Scientist: A proline on one of the target's loops sits among the side chains of our nanobody. The target is a nuclear transport factor 2 family protein from Mycetocola, possibly just one domain of it.

Target sequence: MTSPHHSPIIDRFFDLMEGDKKWLVAEVFSPDAVVTDDGQSHHGTAAIIDWLGGDASEYEVTSTWISSRELGAATAVTQLLEGNFPGGRVQLVYTFEVGAAGLIDALSIVAE

Starting nanobody: EVQLVESGGGLVQAGGSLRLSCVASGIKDKLNFYAWYRQPPGNERDWVATILLIGSVEADSVKGRFTVSRDNAKNTLYLQMNSLEPEDTATYYCWDNKRQIWGQGTLVTVSS

Predicted starting complex, target first:
Amino acid sequence: MTSPHHSPIIDRFFDLMEGDKKWLVAEVFSPDAVVTDDGQSHHGTAAIIDWLGGDASEYEVTSTWISSRELGAATAVTQLLEGNFPGGRVQLVYTFEVGAAGLIDALSIVAE
Amino acid sequence: EVQLVESGGGLVQAGGSLRLSCVASGIKDKLNFYAWYRQPPGNERDWVATILLIGSVEADSVKGRFTVSRDNAKNTLYLQMNSLEPEDTATYYCWDNKRQIWGQGTLVTVSS
């Protein structure tokens, strides 16, 4: 079964993003993985950990899974982010490329 | 104590571009959940854009024309404004949502 919303590494990514220990998210990426967040690229484990190293604990922010779609070998997941920040809400599209080893090789994030 | 200082405003012809800067002094964390607002002459302040922990969001009226970004090493928030219209004329303010602090503002005037 190859349904995008059943891919375990993608589900684990979002589970870890909701937790207190975001640095564990690096475990879901291959060693040379690239994350592109609004056009800024972060290469490799150390850069990805640094990308996630932000203090957001004082914000009440929730994420809701909206949809997922297979795009050839990639999986695009749309999440709705809502919270007490100016603007109040945004849809973020996460596009994952999962390698043969079952780890994330590339992730691109853009607002929709 | 945290202080926000905007710069980069000025007079520009319609269709032109400006880049605004907001330097945040006295902070030790990343520039997460910072925002730009603007106040047109004789009107209320309107939300323009917010930079999040991951991603960013822009108001519909500026989407596709304005881009918010940050440089955490310089403690600086940016607003790149392209395809400016006379209706974009306003004083632009930087906002620290966590600390509820405004900058002094920088005036942008777009002439037809």

Colleague: That is target Pro86, numbering each chain sequentially, without an antibody scheme. All the structures and binding effects here are computed, and none is measured.

Scientist: The first mutant combines F33L and T50S. In the binder's CDR1, Phe33 rests against target Ala56, Tyr59, Val61 and Phe85. In CDR2, Thr50 touches target Pro86 and hydrogen-bonds to its backbone. What happens?

Colleague: Predicted binding is greatly reduced, with no reliable placement on the target. Losing both a ring and a methyl group may leave this hydrophobic patch underfilled.

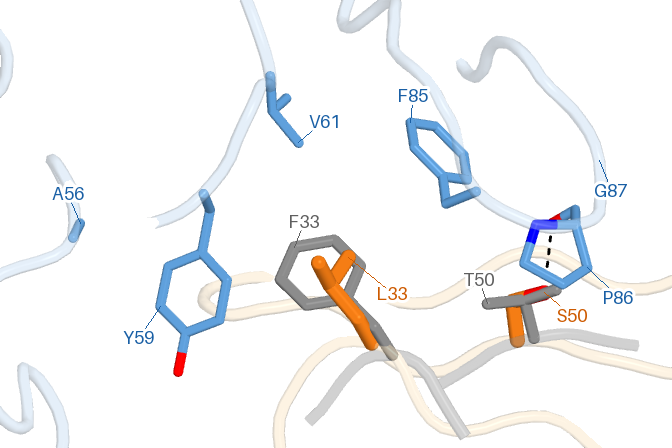
F33L and T50S near target Tyr59, Phe85 and Pro86, with old side chains gray, new ones orange and target residues blue. These views use one predicted model apiece and draw its polar contacts as dashes; a bond that most other predictions lack is treated as absent in the text.

Scientist: What about K98R? Binder Lys98, in CDR3, lies against target Glu58, forms a salt bridge with it, and hydrogen-bonds through its backbone to target Tyr59.

Colleague: This is expected to be a much weaker binder, and its position is uncertain. The charge is retained, so arginine's broader tip may be the difficulty.

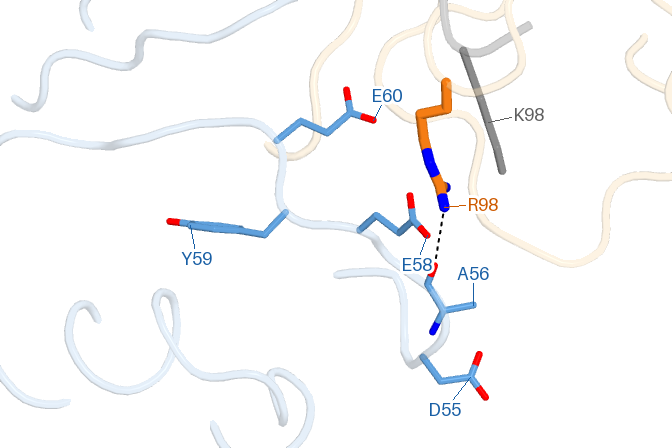
K98R with target Asp55, Glu58 and Tyr59.

Scientist: Neither binder Tyr34 nor binder Glu58 makes steady contact with the target. How do Y34M and E58Y fare together?

Colleague: Predicted binding is improved, and this becomes the working design. Met34 makes no lasting contact, while the new Tyr58 grazes target Asp38. Binder Lys30 also switches its hydrogen bond from the backbone of target Asp50 to that of Trp51. Removing a negative charge near Asp38 may help, though neither replacement can be credited alone.

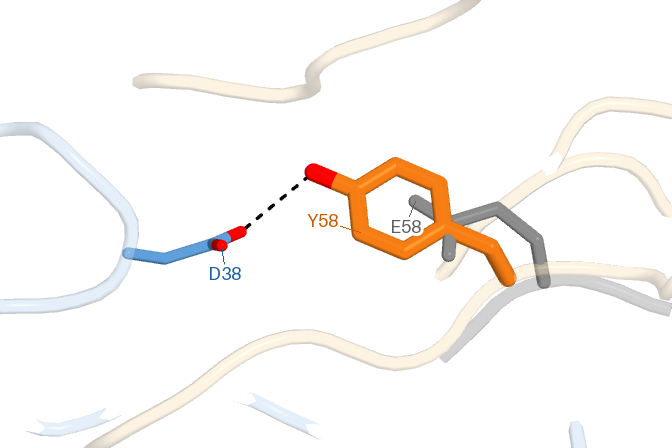
E58Y beside target Asp38.

Scientist: Next come G55H and S56E in CDR2. The backbone of binder Gly55 hydrogen-bonds to target Asp37, and binder Ser56 bonds to target Asp38.

Colleague: Predicted binding is sharply reduced, and no convincing complex emerges. Histidine may crowd a spot suited to glycine, while glutamate brings negative charge toward the target's aspartates.

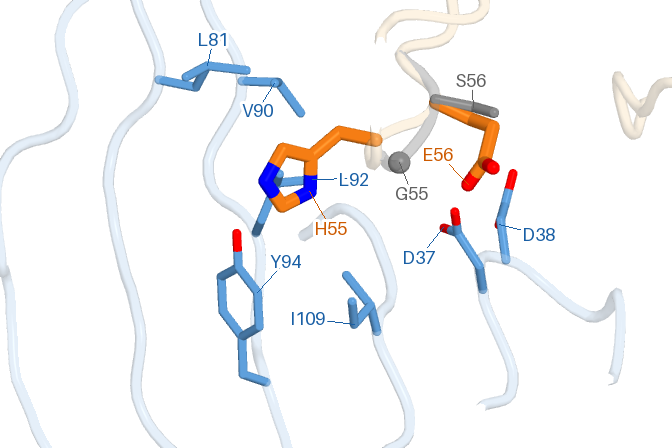
G55H and S56E laid onto the earlier pose, near target Asp37, Asp38 and Leu92.

Scientist: And F33V with L52Y? Binder Phe33 and Leu52 both lean on target Phe85, with Phe33 also reaching Tyr59.

Colleague: The mutant is expected to be a far weaker binder, with no dependable binding arrangement. A larger ring at 52 may be unable to fill the space vacated at 33.

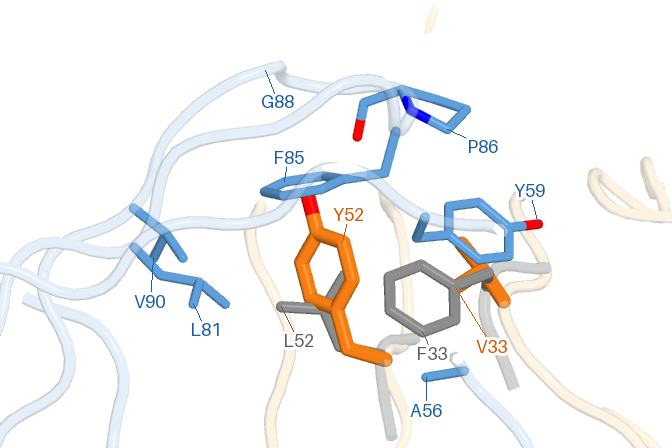
L52Y and F33V laid onto the earlier pose, near target Tyr59 and Phe85.

Scientist: Suppose we take G55N and Y58N. Binder Gly55 has its backbone bond to target Asp37, and binder Tyr58 just brushes Asp38.

Colleague: Predicted binding is again greatly reduced, and the placement is unresolved. Both mutants that add a side chain at 55 fare badly, suggesting limited room or a backbone shape that needs glycine, but each carries another replacement.

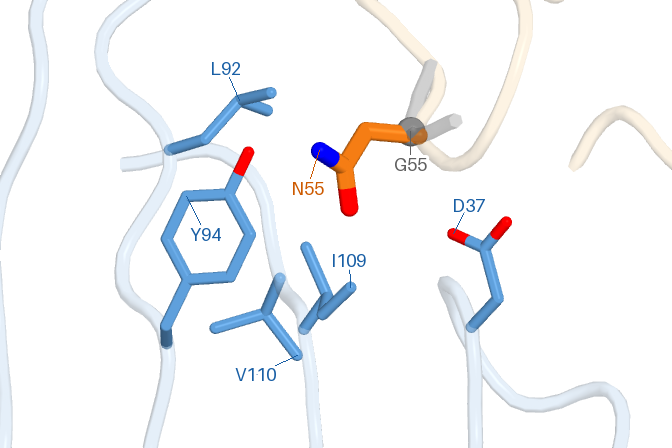
G55N laid onto the earlier pose, near target Asp37, Leu92 and Ile109.

Scientist: What does S56D do alone, given the hydrogen bond from binder Ser56 to target Asp38?

Colleague: Predicted binding is reduced. The new aspartate sits close to target Asp38, and binder Gly55 loses its bond to Asp37. Repulsion between the carboxylates probably disturbs the loop, which would also fit the earlier glutamate mutant.

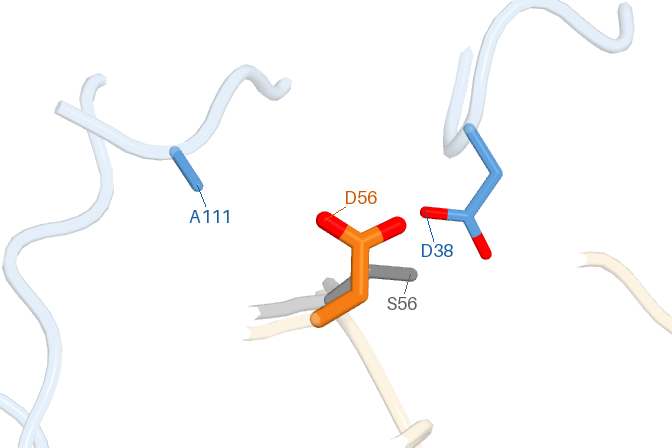
S56D with target Asp38 and Ala111.

Scientist: Now F33N and A35G. Binder Phe33 covers the patch around target Tyr59 and Phe85, and binder Ala35 touches Pro86.

Colleague: That is expected to be a weaker binder. Asn33 hydrogen-bonds to target Ser57 and Glu58 and still meets Tyr59, but leaves Phe85. Gly35 makes no steady contact, and binder Thr50 loses its hold on target Pro86. The new polar bonds apparently cannot repay the lost packing.

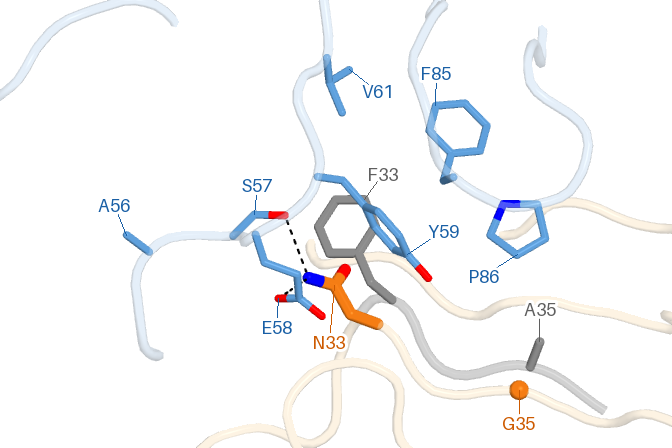
F33N and A35G with target Ser57, Glu58, Tyr59, Phe85 and Pro86.

Scientist: How about K30L with T50K? Binder Lys30 bonds to the backbone of target Trp51 and rests on Gly53, while binder Thr50 holds target Pro86.

Colleague: There is a large reduction in predicted binding, without a trustworthy model of the complex. Leucine's side chain cannot donate a hydrogen bond, and a long, charged lysine may fit poorly against the proline.

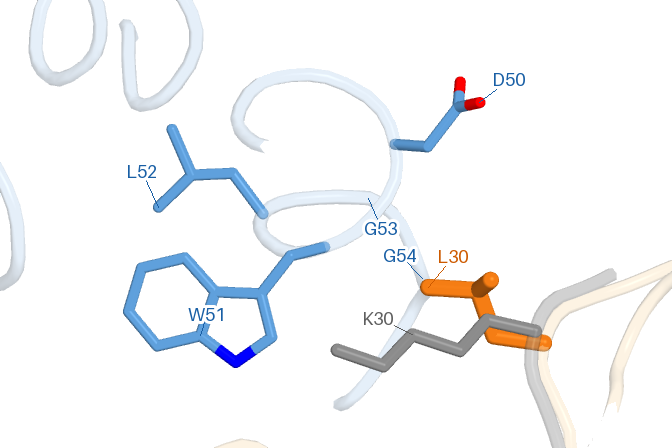
K30L laid onto the earlier pose, near target Trp51 and Gly53.

Scientist: Consider F33K and I54A. Binder Phe33 sits by target Tyr59 and Phe85, and binder Ile54 nestles against target Trp51 and Ile109.

Colleague: A much weaker binder is expected, with no clear docking position. The likely cost is hydrophobic contact, since one patch receives a charge and the other is left with only a methyl group.

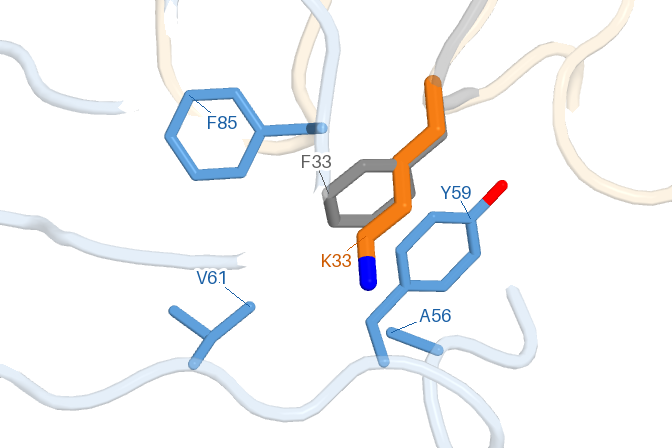
F33K laid onto the earlier pose, near target Tyr59, Val61 and Phe85.

Scientist: Binder Leu53 lies against target Gly54. What does L53T change?

Colleague: Predicted binding is essentially unchanged, and the working design keeps leucine. Thr53 only skims target Asp37 and Trp51. The leucine's contact seems to contribute little, or to be easily offset.

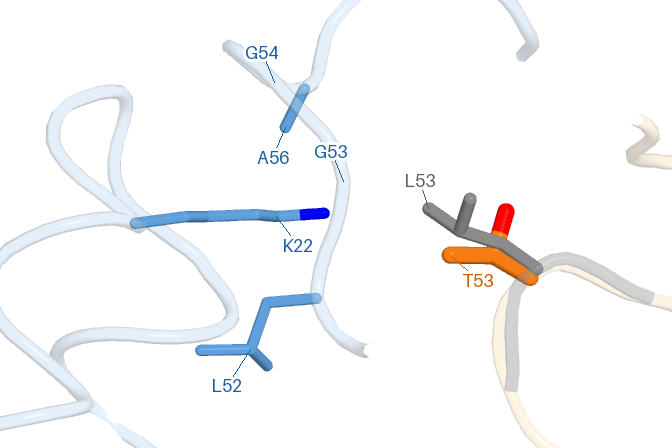
L53T near target Leu52, Gly53 and Gly54.

Scientist: Then there are D29W and V57I. Binder Asp29 is at the fringe of target Gly54 and Asp55, and binder Val57 meets target Val90.

Colleague: Predicted binding is strongly reduced, and the nanobody's position is in doubt. Both side chains grow, so crowding is plausible, but it could arise at either position.

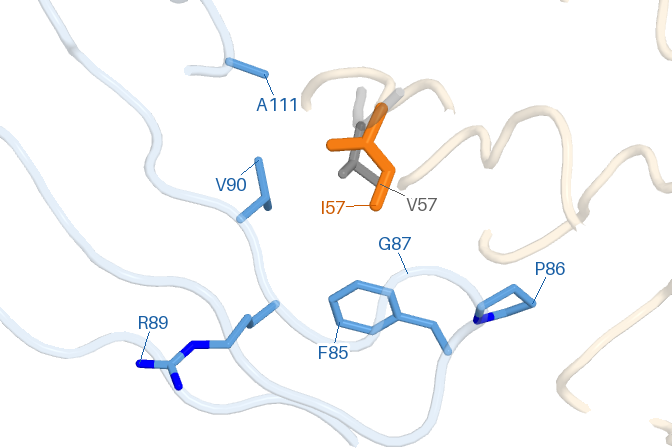
V57I near target Phe85, Arg89 and Val90.

Scientist: What about I54L alone, where binder Ile54 contacts target Trp51 and Ile109?

Colleague: It is expected to be a far weaker binder, and no credible complex forms in the prediction. Leucine matches isoleucine in size but branches farther from the backbone. Shape therefore seems to matter here as well as hydrophobicity, consistent with the alanine mutant.

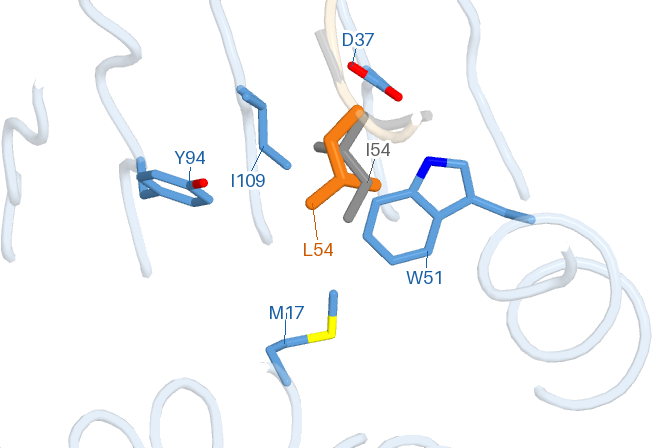
I54L with target Met17, Trp51 and Ile109.

Scientist: Binder Gln100, in CDR3, has no lasting contact with the target. What comes of Q100K?

Colleague: Predicted binding is improved, so Lys100 joins the working design. It makes no steady contact either, although binder Val57 now reaches target Phe85. Added positive charge might suit this acidic target, but the contacts do not explain the gain.

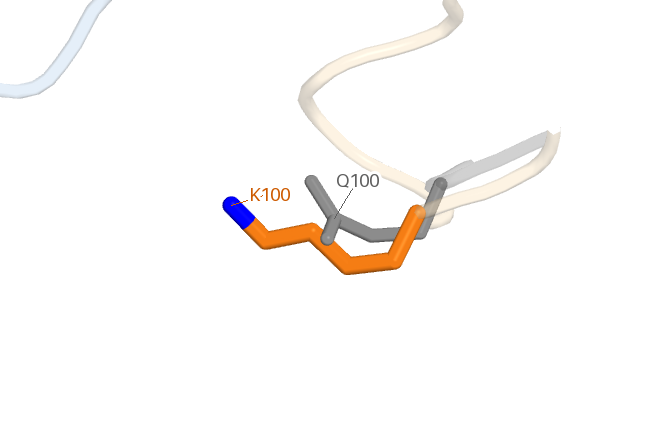
Q100K, with no target residue close enough to be drawn.

Scientist: Next, V57A and Y58F. In the working design, binder Val57 touches target Phe85 and Val90, and binder Tyr58 now hydrogen-bonds to target Asp38.

Colleague: Predicted binding is greatly improved, and both replacements are carried forward. Ala57 keeps the contact with target Val90, while Phe58 gives up the hydrogen bond and settles against target Ala111. Binder Phe33 trades target Val61 for Glu58 and Asn84, and binder Leu52 gains target Tyr59. The trimmed side chains may let the surfaces seat better, though their separate contributions are unknown.

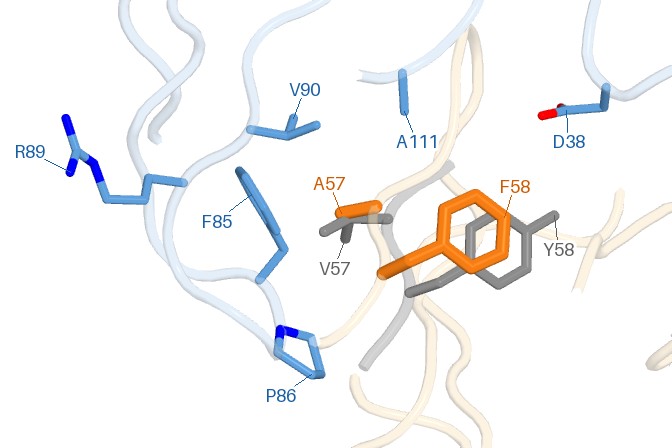
V57A and Y58F with target Asp38, Val90 and Ala111.

Scientist: From there, what of F33T and L52K? Binder Phe33 and Leu52 now share target Tyr59 and Phe85, and Phe33 also meets target Glu58 and Asn84.

Colleague: The result is expected to be a much weaker binder, and it cannot be placed with confidence. A small polar residue and a charged one are probably poor partners for those aromatic rings.

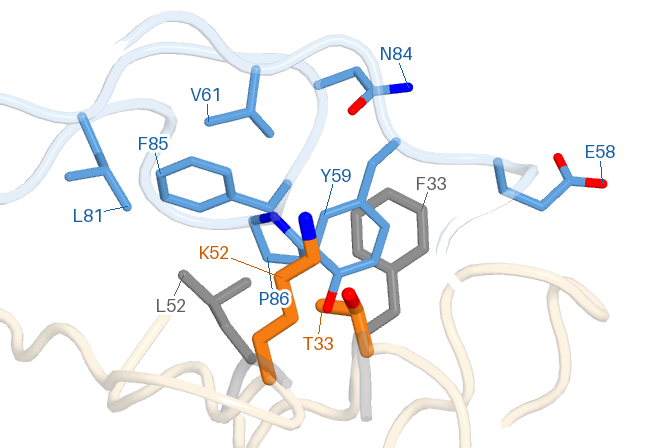
L52K and F33T laid onto the earlier pose, near target Tyr59 and Phe85.

Scientist: And L31F with F33V? Binder Leu31 has no steady partner, whereas Phe33 spans target Glu58, Tyr59, Asn84 and Phe85.

Colleague: Predicted binding is heavily reduced. Phe31 hardly reaches target Asp55, and Val33 retains only Tyr59. Binder Lys30 and Asn32 lose their hydrogen bonds to target Trp51 and Tyr59. Valine seems too short to span the patch, and a ring at 31 does not appear to substitute.

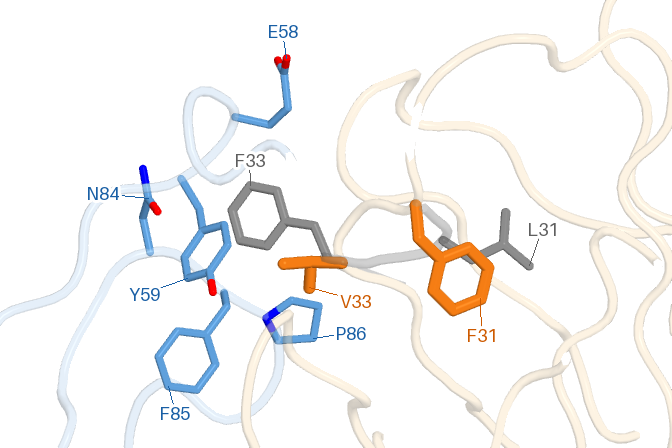
F33V and L31F near target Glu58, Tyr59 and Phe85.

Scientist: Take F33L with N97Y. Binder Phe33 has those same partners, and binder Asn97 touches target Pro86 and bonds to the backbone of Asn84.

Colleague: A far weaker binder is expected. Tyr97 preserves both interactions and adds packing against target Asn84. Leu33 keeps target Tyr59 and Phe85 but loses Glu58 and Asn84, while binder Leu52 and Leu53 lose their links to Tyr59. Either replacement could be loosening the fit of CDR2.

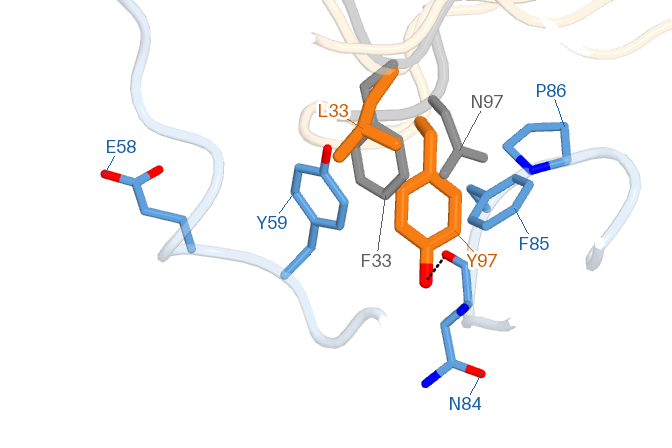
F33L and N97Y with target Tyr59, Asn84, Phe85 and Pro86.

Scientist: What about F33Q and S56D? Binder Phe33 bridges target Tyr59 and Phe85, and binder Ser56 bonds to target Asp38.

Colleague: Predicted binding is reduced by a wide margin. Gln33 lies along target Ser57, Glu58 and Tyr59, away from Phe85, and Asp56 again faces the like charge of target Asp38. Binder Lys30 gains a salt bridge to target Asp50, but binder Ala35 leaves Pro86. Repulsion and lost packing probably both contribute.

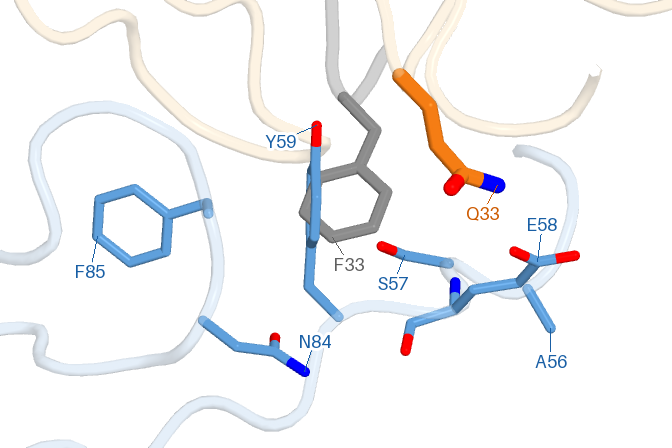
F33Q with target Ser57, Glu58, Tyr59 and Phe85.

Scientist: Which design comes out best overall?

Colleague: The one carrying Y34M, V57A, E58F and Q100K relative to the start, with position 58 reached by way of tyrosine. Its predicted binding is greatly improved, and its interface is modelled with confidence.

Final nanobody: EVQLVESGGGLVQAGGSLRLSCVASGIKDKLNFMAWYRQPPGNERDWVATILLIGSAFADSVKGRFTVSRDNAKNTLYLQMNSLEPEDTATYYCWDNKRKIWGQGTLVTVSS

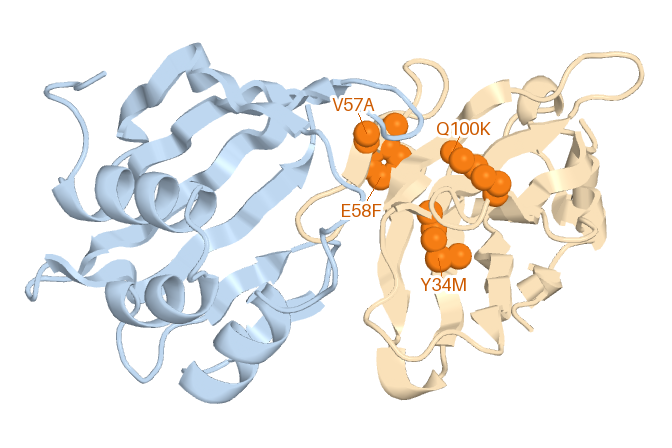
The whole final complex, with the target pale blue, the binder pale orange and side chains that differ from the start as orange spheres.

Scientist: So what does this target want from a binder?

Colleague: The predictions favor close, largely hydrophobic packing around target Tyr59, Phe85 and Pro86. Binder Phe33 and Leu52 meet the aromatic rings, while Ala35, Tyr37, Trp47, Thr50 and Asn97 surround the proline. Every mutant lacking Phe33 has reduced predicted binding, although each includes another replacement.

In CDR2, they favor isoleucine at 54 against target Met17 and Trp51, glycine at 55 beside Asp37, and a neutral hydrogen-bonding serine at 56 for Asp38. A small Ala57 and an aromatic Phe58, taken together, suit target Val90 and Ala111, and position 53 tolerates threonine. Lysine is preferred at 98, where it now pairs with target Asp55, and at 100, for less clear reasons.

They argue against negative charge beside target Asp38, and against thinning the packing around Phe85 and Pro86. Even conservative replacements need care, since I54L and K98R each cause a large predicted loss on their own.